Side-chain changes in a minibinder against an archaeal SRPBCC family protein

Target, an SRPBCC family protein from Archaea: MAEWTHRQRMLAPDRAMRGASKLLELGAWPDWMVGQPAMMAPVVDRPEEGMILEIHRLLRGAPLVERWRVLEVRDGTSPVFAEVLLELEGQLRGERPAGRAFHGLQLRLTVLAEEGGGVEAAVKWAPKGLHRLLERRLRTDVTSLAERWVTDLEAACGP

Starting binder: MIEFTLEEGPYEADVRLDPNLTKRDADGNIIYASRFTIHVRDRRDPDPSTDESYRGAYNIPEEQNTPEVRRAALARIRQAIREFVRRERRR

Backbone model:
């Protein structure tokens, strides 16, 4: 059974509006993702299914690469909103699969420029059936992931 | 502005990198950043309509911004780009 872990920030509509356009410009993501150590993204007018973003980390001096695939993009103008759904395709150390295999882990980033709206990062993961220690560790990891992404997304909206 | 070209199989990646940017996180902390663009072309096919472009950033939090980390950053970016191009062209 899958579970969503959410983190959100309520923002005034005019702040959220600035973030919506940045979320929809995939090539701009490296500019506002200040909480990520390194990122590469394609320069395109609009994210489309199948596109890959990479985040490169150094964990204890060893590189770890996260490959995120775009699954779905939604947007609108009444109210202004944008939403990008990503799936973690895999993690690599060098050219080999690495770490815990989070195959199927999804990240949904949402900006809603409406009274009572703001930004949200939501992580879909499957805690059911996991050993208790692994579940606890992964819950901490997915919570931290959601928090990091929502913090960056809030920053993208400006002051 | 730093410019260089990387080779990966039949592909060349032209990189333009600005190492002197600053950003702020949501709490106002300083982030030292390099921003770069990558233009990938196939040496076997001079038609620029098949070229692909990417953008990236390499962020160093202020508390980690030492001369050693800054000097190593270019090499780390070059290697990351080479690996990225290899993976994207394999698809």
């Amino acid at each position: 059974m899958a579970e969503w872990t959410h983190r959100q920030r309520m923002l005034a509509p005019d702040r959220a509006m600035r973030g919506a356009s940045k979320l929809l410009e995939l090539g701009a993501w490296p500019d506002w993702m200040v909480g990520q150590p390194a990122m590469m993204a394609p320069v395109v007018d609009r994210p489309e299914e199948g596109m890959i973003l990479e985040i490169h980390r150094l964990l204890r001096g060893a590189p770890l690469v996260e490959r995120w695939r775009v699954l779905e993009v939604r947007d609108g103008t009444s109210p202004v909103f944008a939403e990008v759904l990503l799936e973690l395709e895999g993690q690599l150390r060098g050219e080999r699969p690495a770490g815990r295999a989070f195959h199927g882990l999804q990240l949904r980033l949402t900006v809603l420029a409406e009274e009572g709206g703001g930004v949200e990062a939501a992580v879909k993961w499957a805690p059911k059936g996991l050993h208790r220690l692994l579940e606890r560790r992964l819950r901490t990891d997915v919570t931290s992931l959601a928090e990091r992404w929502v913090t960056d997304l809030e920053a993208a909206c400006g002051p | 502005m730093i410019e260089f070209t990387l080779e990966e199989g039949p592909y060349e990646a032209d990189v333009r990198l600005d190492p002197n940017l600053t950003k702020r996180d949501a709490d106002g902390n300083i982030i030292y950043a390099s921003r770069f663009t990558i233009h990938v072309r196939d040496r076997r096919d001079p038609d620029p309509s098949t070229d692909e472009s990417y953008r990236g950033a390499y962020n160093i939090p202020e508390e980690q911004n030492t001369p050693e980390v800054r000097r190593a950053a270019l090499a780390r970016i070059r290697q990351a780009i080479r690996e990225f191009v290899r993976r994207e062209r394999r698809r």

Every complex described here is a computed model, and every binding outcome is a prediction rather than a measurement.

1. K to R at binder position 23, with Y to F at 54: probably a worse binder than the starting design. Binder K23 hydrogen-bonds to the backbone of target P30 and D31 and lies against V34, whereas arginine only grazes D31. F54 keeps tyrosine's contact with target A41 but loses P42. Even conservative changes can shed contacts, and the starting design remains the running best.

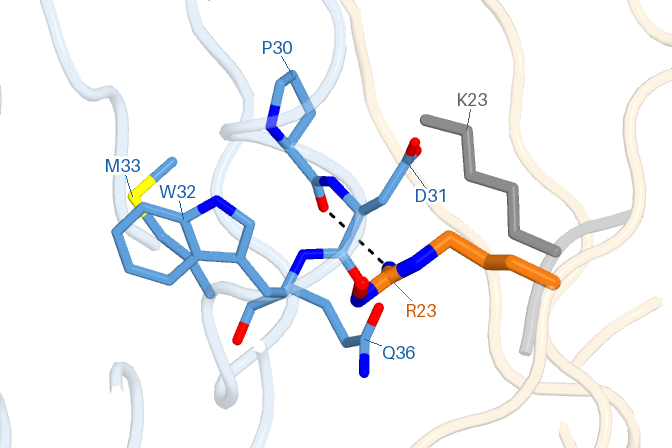
K to R at position 23 near target P30, D31 and M33, with the old side chain overlaid in gray, the new one in orange and target residues in blue. Each close-up shows one of several predicted models, with close polar atoms joined by dashes; the description keeps to bonds found in a majority of the models.

2. Introduced into this binder, R to Y at position 35 and A to N at 57 are a predicted setback for binding. Uncharged tyrosine cannot keep arginine's salt bridge to target D31. N57 adds a hydrogen bond to the backbone of target M39, and binder K23 trades its P30 and V34 contacts for a salt bridge to D31, but these gains apparently fall short.

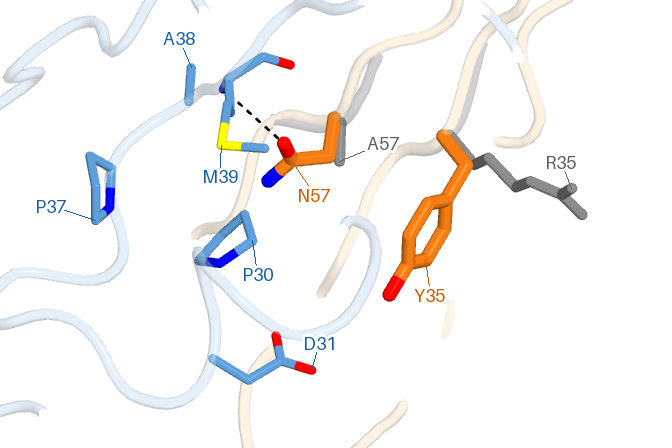
A to N at position 57 and R to Y at 35, with target P30, D31 and M39.

3. If I to A at position 31 and I to L at 38 go ahead, the running best is expected to remain much the better binder. Both sit on the binder's fourth strand, where I31 brushes target V34 and I38 rests against target M40. Neither replacement holds a steady contact, suggesting that hydrophobic reach or shape matters here.

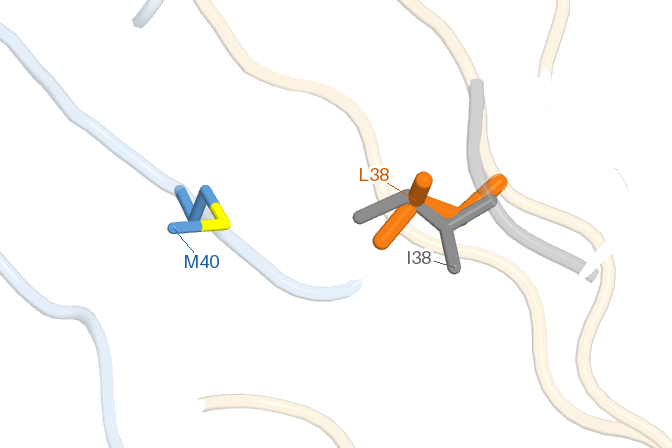
I to L at position 38, with target M40.

4. For the binder carrying Y to I at position 54, N to T at 59 and I to V at 81, predicted association is strongly disfavored relative to the running best. On the fifth strand, which pairs with the target's backbone, Y54 covers target A41 and P42, while N59 hydrogen-bonds to target M33, Q36 and P37. Binder I81 makes little contact. The variant cannot be placed reliably, so disruption of this strand is only an inference.

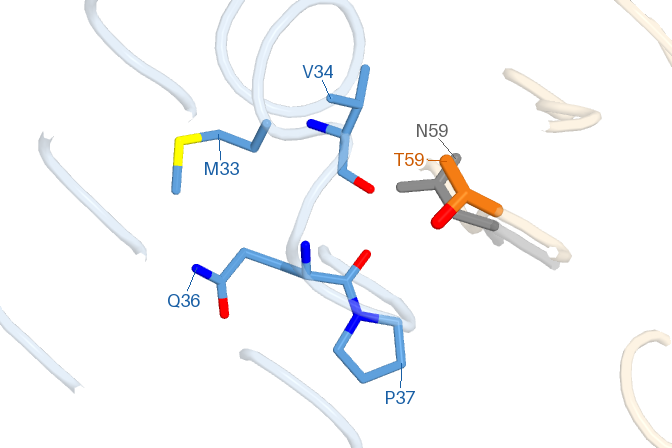
N to T at position 59, overlaid on the earlier pose beside target M33, Q36 and P37.

5. Were the binder to take on R to I at position 35, Y to S at 54 and E to D at 88, the result would be a large predicted loss of binding. Positions 35 and 88 lose their salt bridges to target D31 and R67, respectively. S54 hydrogen-bonds to the backbone of target A41 but gives up the ring's packing. Any of these losses could contribute.

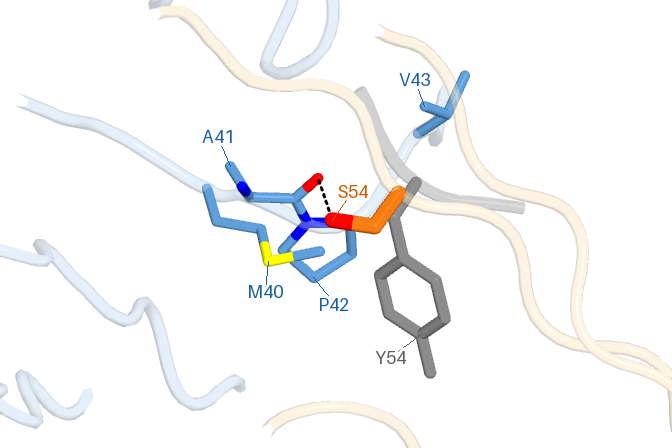
Y to S at position 54, with target A41 and P42.

6. R to Y at position 55, R to T at 87 and R to Q at 91: probably a much worse binder. In the running best, R55 pairs with target D31, and R87 on the helix pairs with target E54 and E95, while binder R91 is peripheral. Removing these salt bridges may explain the result, but the model gives no dependable new contacts.

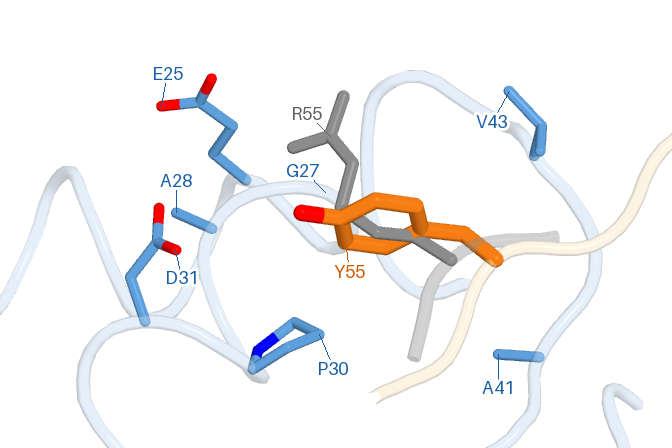
R to Y at position 55, with target G27, D31 and V43.

7. Introduced together, D to L at position 25 and A to L at 57 are a major setback for predicted binding. L25 reaches target Q36, but L57, despite its size, meets only the same target P30 and M39 as alanine. Nearby, binder K23 leaves target P30 and V34 and takes over binder R35's salt bridge to D31, a rearrangement that may be costly.

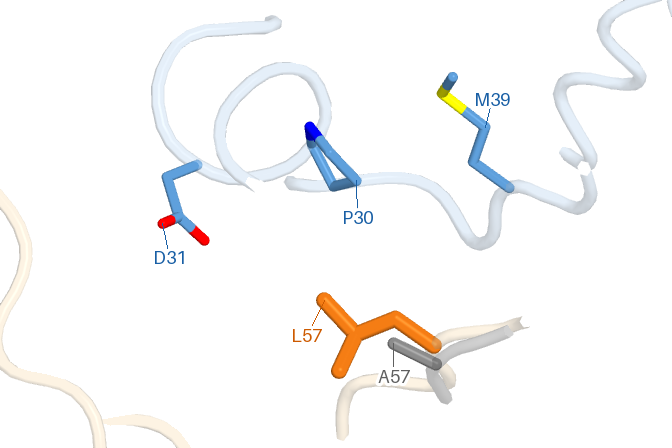
A to L at position 57, with target P30, D31 and M39.

8. If A to I at position 57, R to L at 87 and R to Y at 91 are made, the running best is predicted to bind far better than the variant. No trustworthy arrangement emerges. Leucine cannot reproduce R87's salt bridges to target E54 and E95, and branched isoleucine may fit poorly beside target P30, though neither cause is isolated.

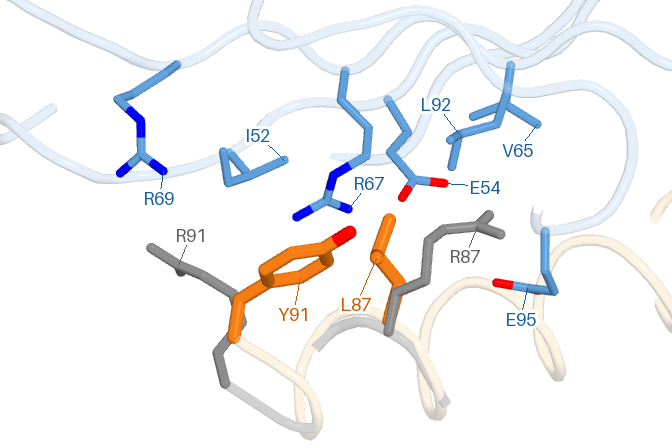
R to L at position 87 and R to Y at 91, overlaid on the earlier pose beside target E54, R67 and E95.

9. With K to P at position 23, N to D at 65 and R to S at 76, modelled association is heavily disfavored. Proline has no donor to replace lysine's hydrogen bonds to target P30 and D31, and it generally suits strands poorly. S76 scarcely reaches target L58, against which arginine lay. Binder position 65, in a loop, has no steady contact in either form.

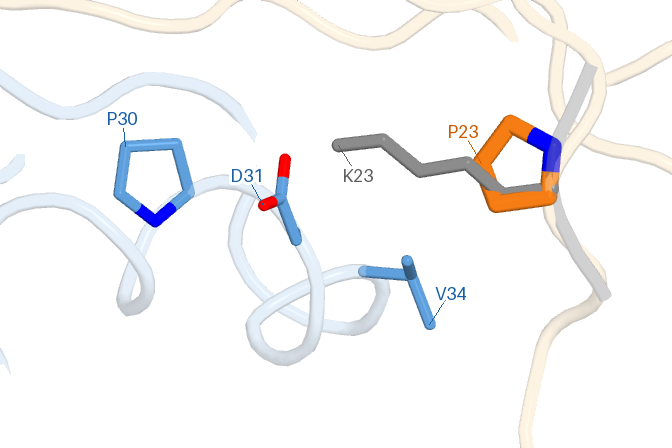
K to P at position 23, with target P30, D31 and V34.

10. Were the binder to adopt G to L at position 56 and N to L at 59, predicted binding would fall sharply. G56 lies close to target P30, M39 and M40, where leucine might be crowded. L59 lacks the amide that can hydrogen-bond to the backbone of target M33 and Q36. Both explanations are tentative because the variant's placement is uncertain.

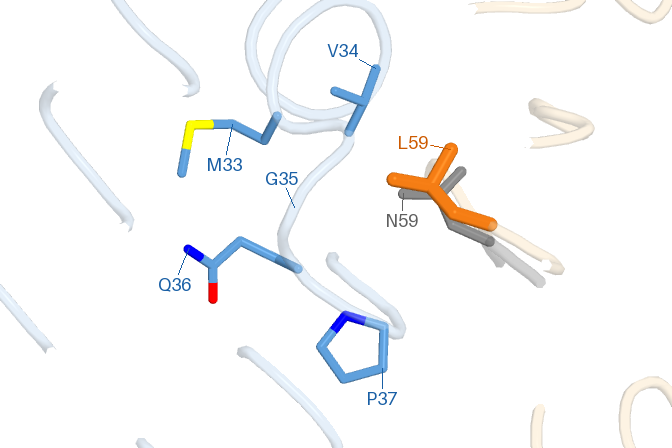
N to L at position 59, overlaid on the earlier pose beside target M33, Q36 and P37.

11. K to F at position 23, with R to Y at 87: probably a far weaker binder. F23 leans on target D31 without lysine's hydrogen bonds. Y87 stays against target R67 and hydrogen-bonds to E89, but forfeits the salt bridges to E54 and E95. The rings seem poor substitutes for these charged groups, and binder R55 also loses its salt bridge.

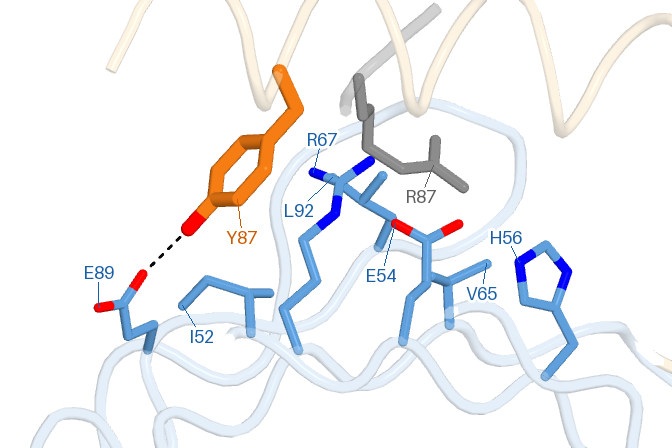
R to Y at position 87, with target E54, R67 and E89.

12. Introduced into this binder, A to G at position 26 and R to Y at 90 are about neutral for predicted binding. Loop position 26 skims target T151 and A155 either way, and the binder's helix position 90 never makes a steady contact. Their peripheral location probably explains the tolerance. Neither change is kept.

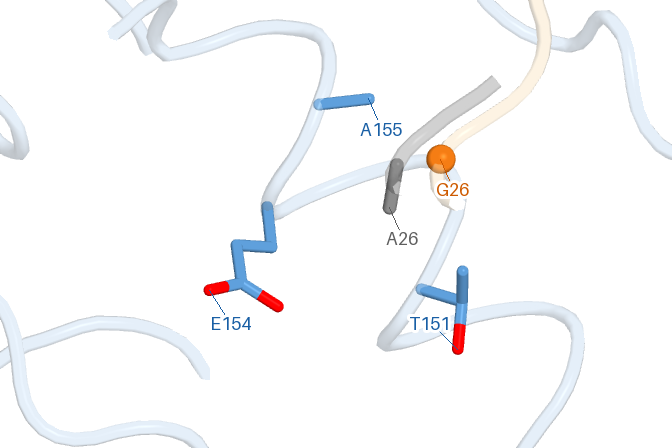
A to G at position 26, with target T151 and A155.

13. If Y to F at position 58 and E to D at 83 go ahead, the running best will be roughly matched in predicted binding. F58 settles more closely against target A38, while D83 leaves a negative charge near target E95, just as glutamate does. The chemistry barely shifts, and the running best stands.

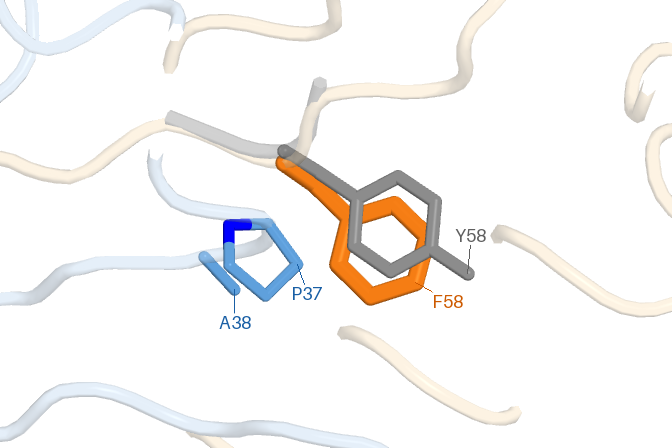
Y to F at position 58, with target P37 and A38.

14. For the binder carrying Y to V at position 54, E to D at 83 and R to Q at 86, computed association is strongly disfavored, with no reliable geometry. Since D83 is tolerated in variant 13, suspicion falls on losing Y54's ring against target A41 and P42, or R86's salt bridge to target E95.

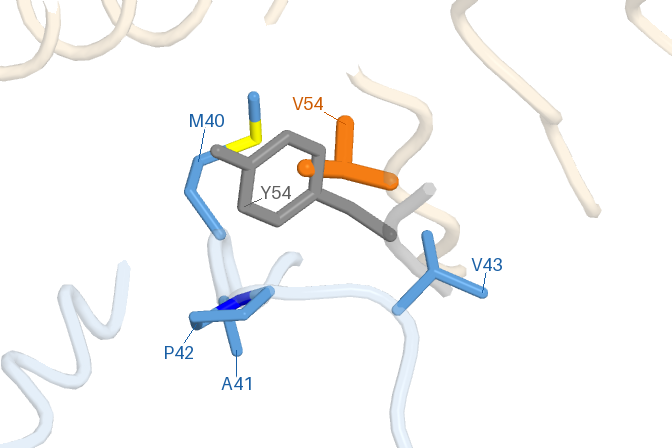
Y to V at position 54, with target A41 and P42.

15. Were the binder to take on R to F at position 55 and A to M at 57, the result would be an improvement in predicted binding. F55 gives up the salt bridge to target D31 but extends its packing from G27 and V43 to L26, P30, M39, A41 and P42. M57 keeps target P30 and adds M33, A38 and M39. Both retain their backbone hydrogen bonds, so the pair appears to cover a hydrophobic patch while preserving strand pairing. Unbranched methionine may reach where leucine does not, although the two changes share the credit. This variant becomes the running best.

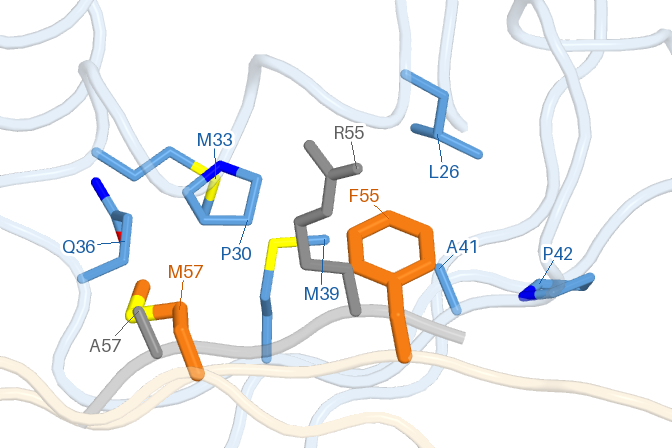
R to F at position 55 and A to M at 57, with target L26, P30, M33 and M39.

16. K to S at position 23, with F to M at 84: probably much worse at binding than the new running best. There, K23 hydrogen-bonds to the backbone of target P30 and M33 and touches V34, while binder F84 sits against target M40 and E54. Serine may be too short and methionine a poor stand-in for the ring, but the variant's contacts cannot be established.

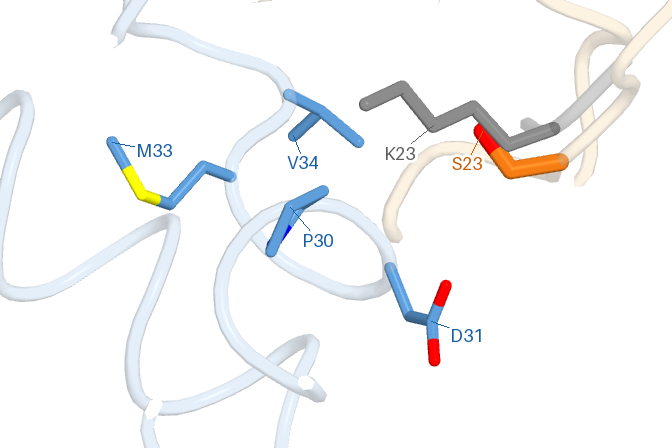
K to S at position 23, overlaid on the earlier pose beside target P30, M33 and V34.

17. Introduced into the running best, K to M at position 23, E to G at 83 and E to Q at 88 improve predicted binding. M23 drops lysine's hydrogen bonds and lies along target D31 and V34. G83 removes a negative charge near target E95. Q88 removes another near target E54, exchanging a salt bridge with R67 for a hydrogen bond to the backbone of I52. Reduced repulsion is a plausible benefit, though no single change is isolated. All three are carried forward.

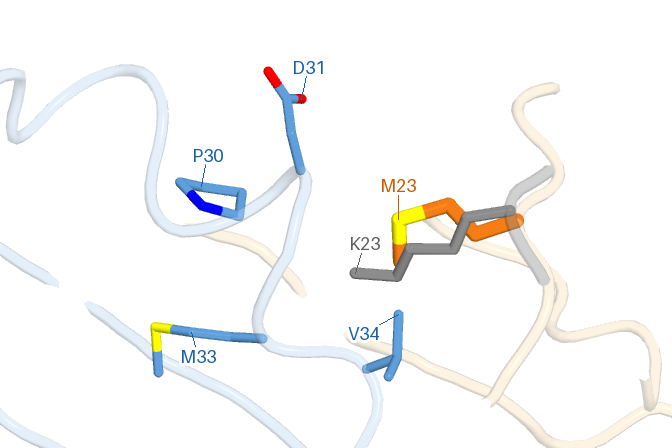
K to M at position 23, with target D31 and V34.

18. If R to D at position 44 and R to E at 76 go ahead, the running best is expected to be the better binder by far. Loop position 44 has no steady target contact before or after, but E76 largely loses arginine's packing against target L58, as serine does in variant 9. Binder M23, R35 and F55 also each lose some packing. These charge reversals are discarded.

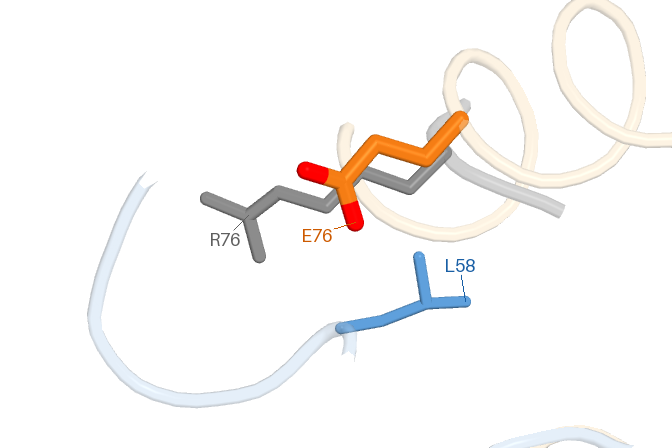
R to E at position 76, with target L58.

The best design overall is variant 17, which differs from the start by M23, F55, M57, G83 and Q88: MIEFTLEEGPYEADVRLDPNLTMRDADGNIIYASRFTIHVRDRRDPDPSTDESYFGMYNIPEEQNTPEVRRAALARIRQAIRGFVRRQRRR

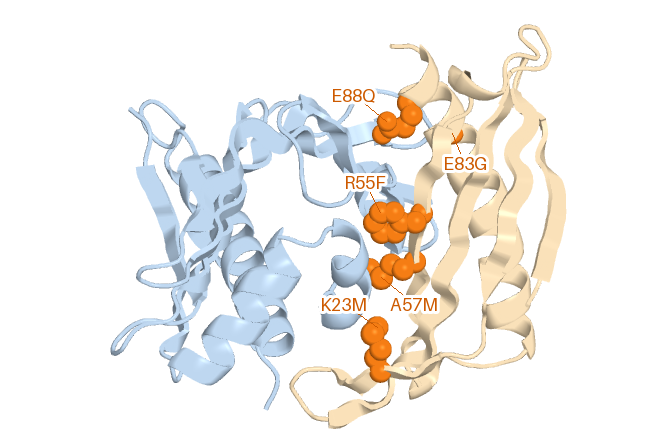
The whole final complex, with the target in pale blue, the binder in pale orange and side chains that differ from the start as orange spheres.

The predictions favor a binder strand whose positions 53, 55, 57 and 59 pair through their backbones with target V43, A41, M39 and P37. Along it, they favor tyrosine at 54, phenylalanine at 55 and flexible methionine at 57 to cover the largely nonpolar surface, with asparagine at 59 for additional hydrogen bonds. Around that strand, binder M23 and I31 meet target V34, binder R35 pairs with target D31, and binder F36 and F84 cover target M40.

On the binder's helix, the predictions favor arginines at 86 and 87 facing the target's acidic E54 and E95 patch, uncharged residues at 83 and 88, and a long arginine at 76 against target L58. They disfavor variants that replace binder Y54, N59, R35, R76 or R87, trim or reshape I31 and I38, enlarge G56, or put asparagine, leucine or isoleucine at 57. Because every variant combines changes, these preferences are better supported as combinations than as rules for single positions.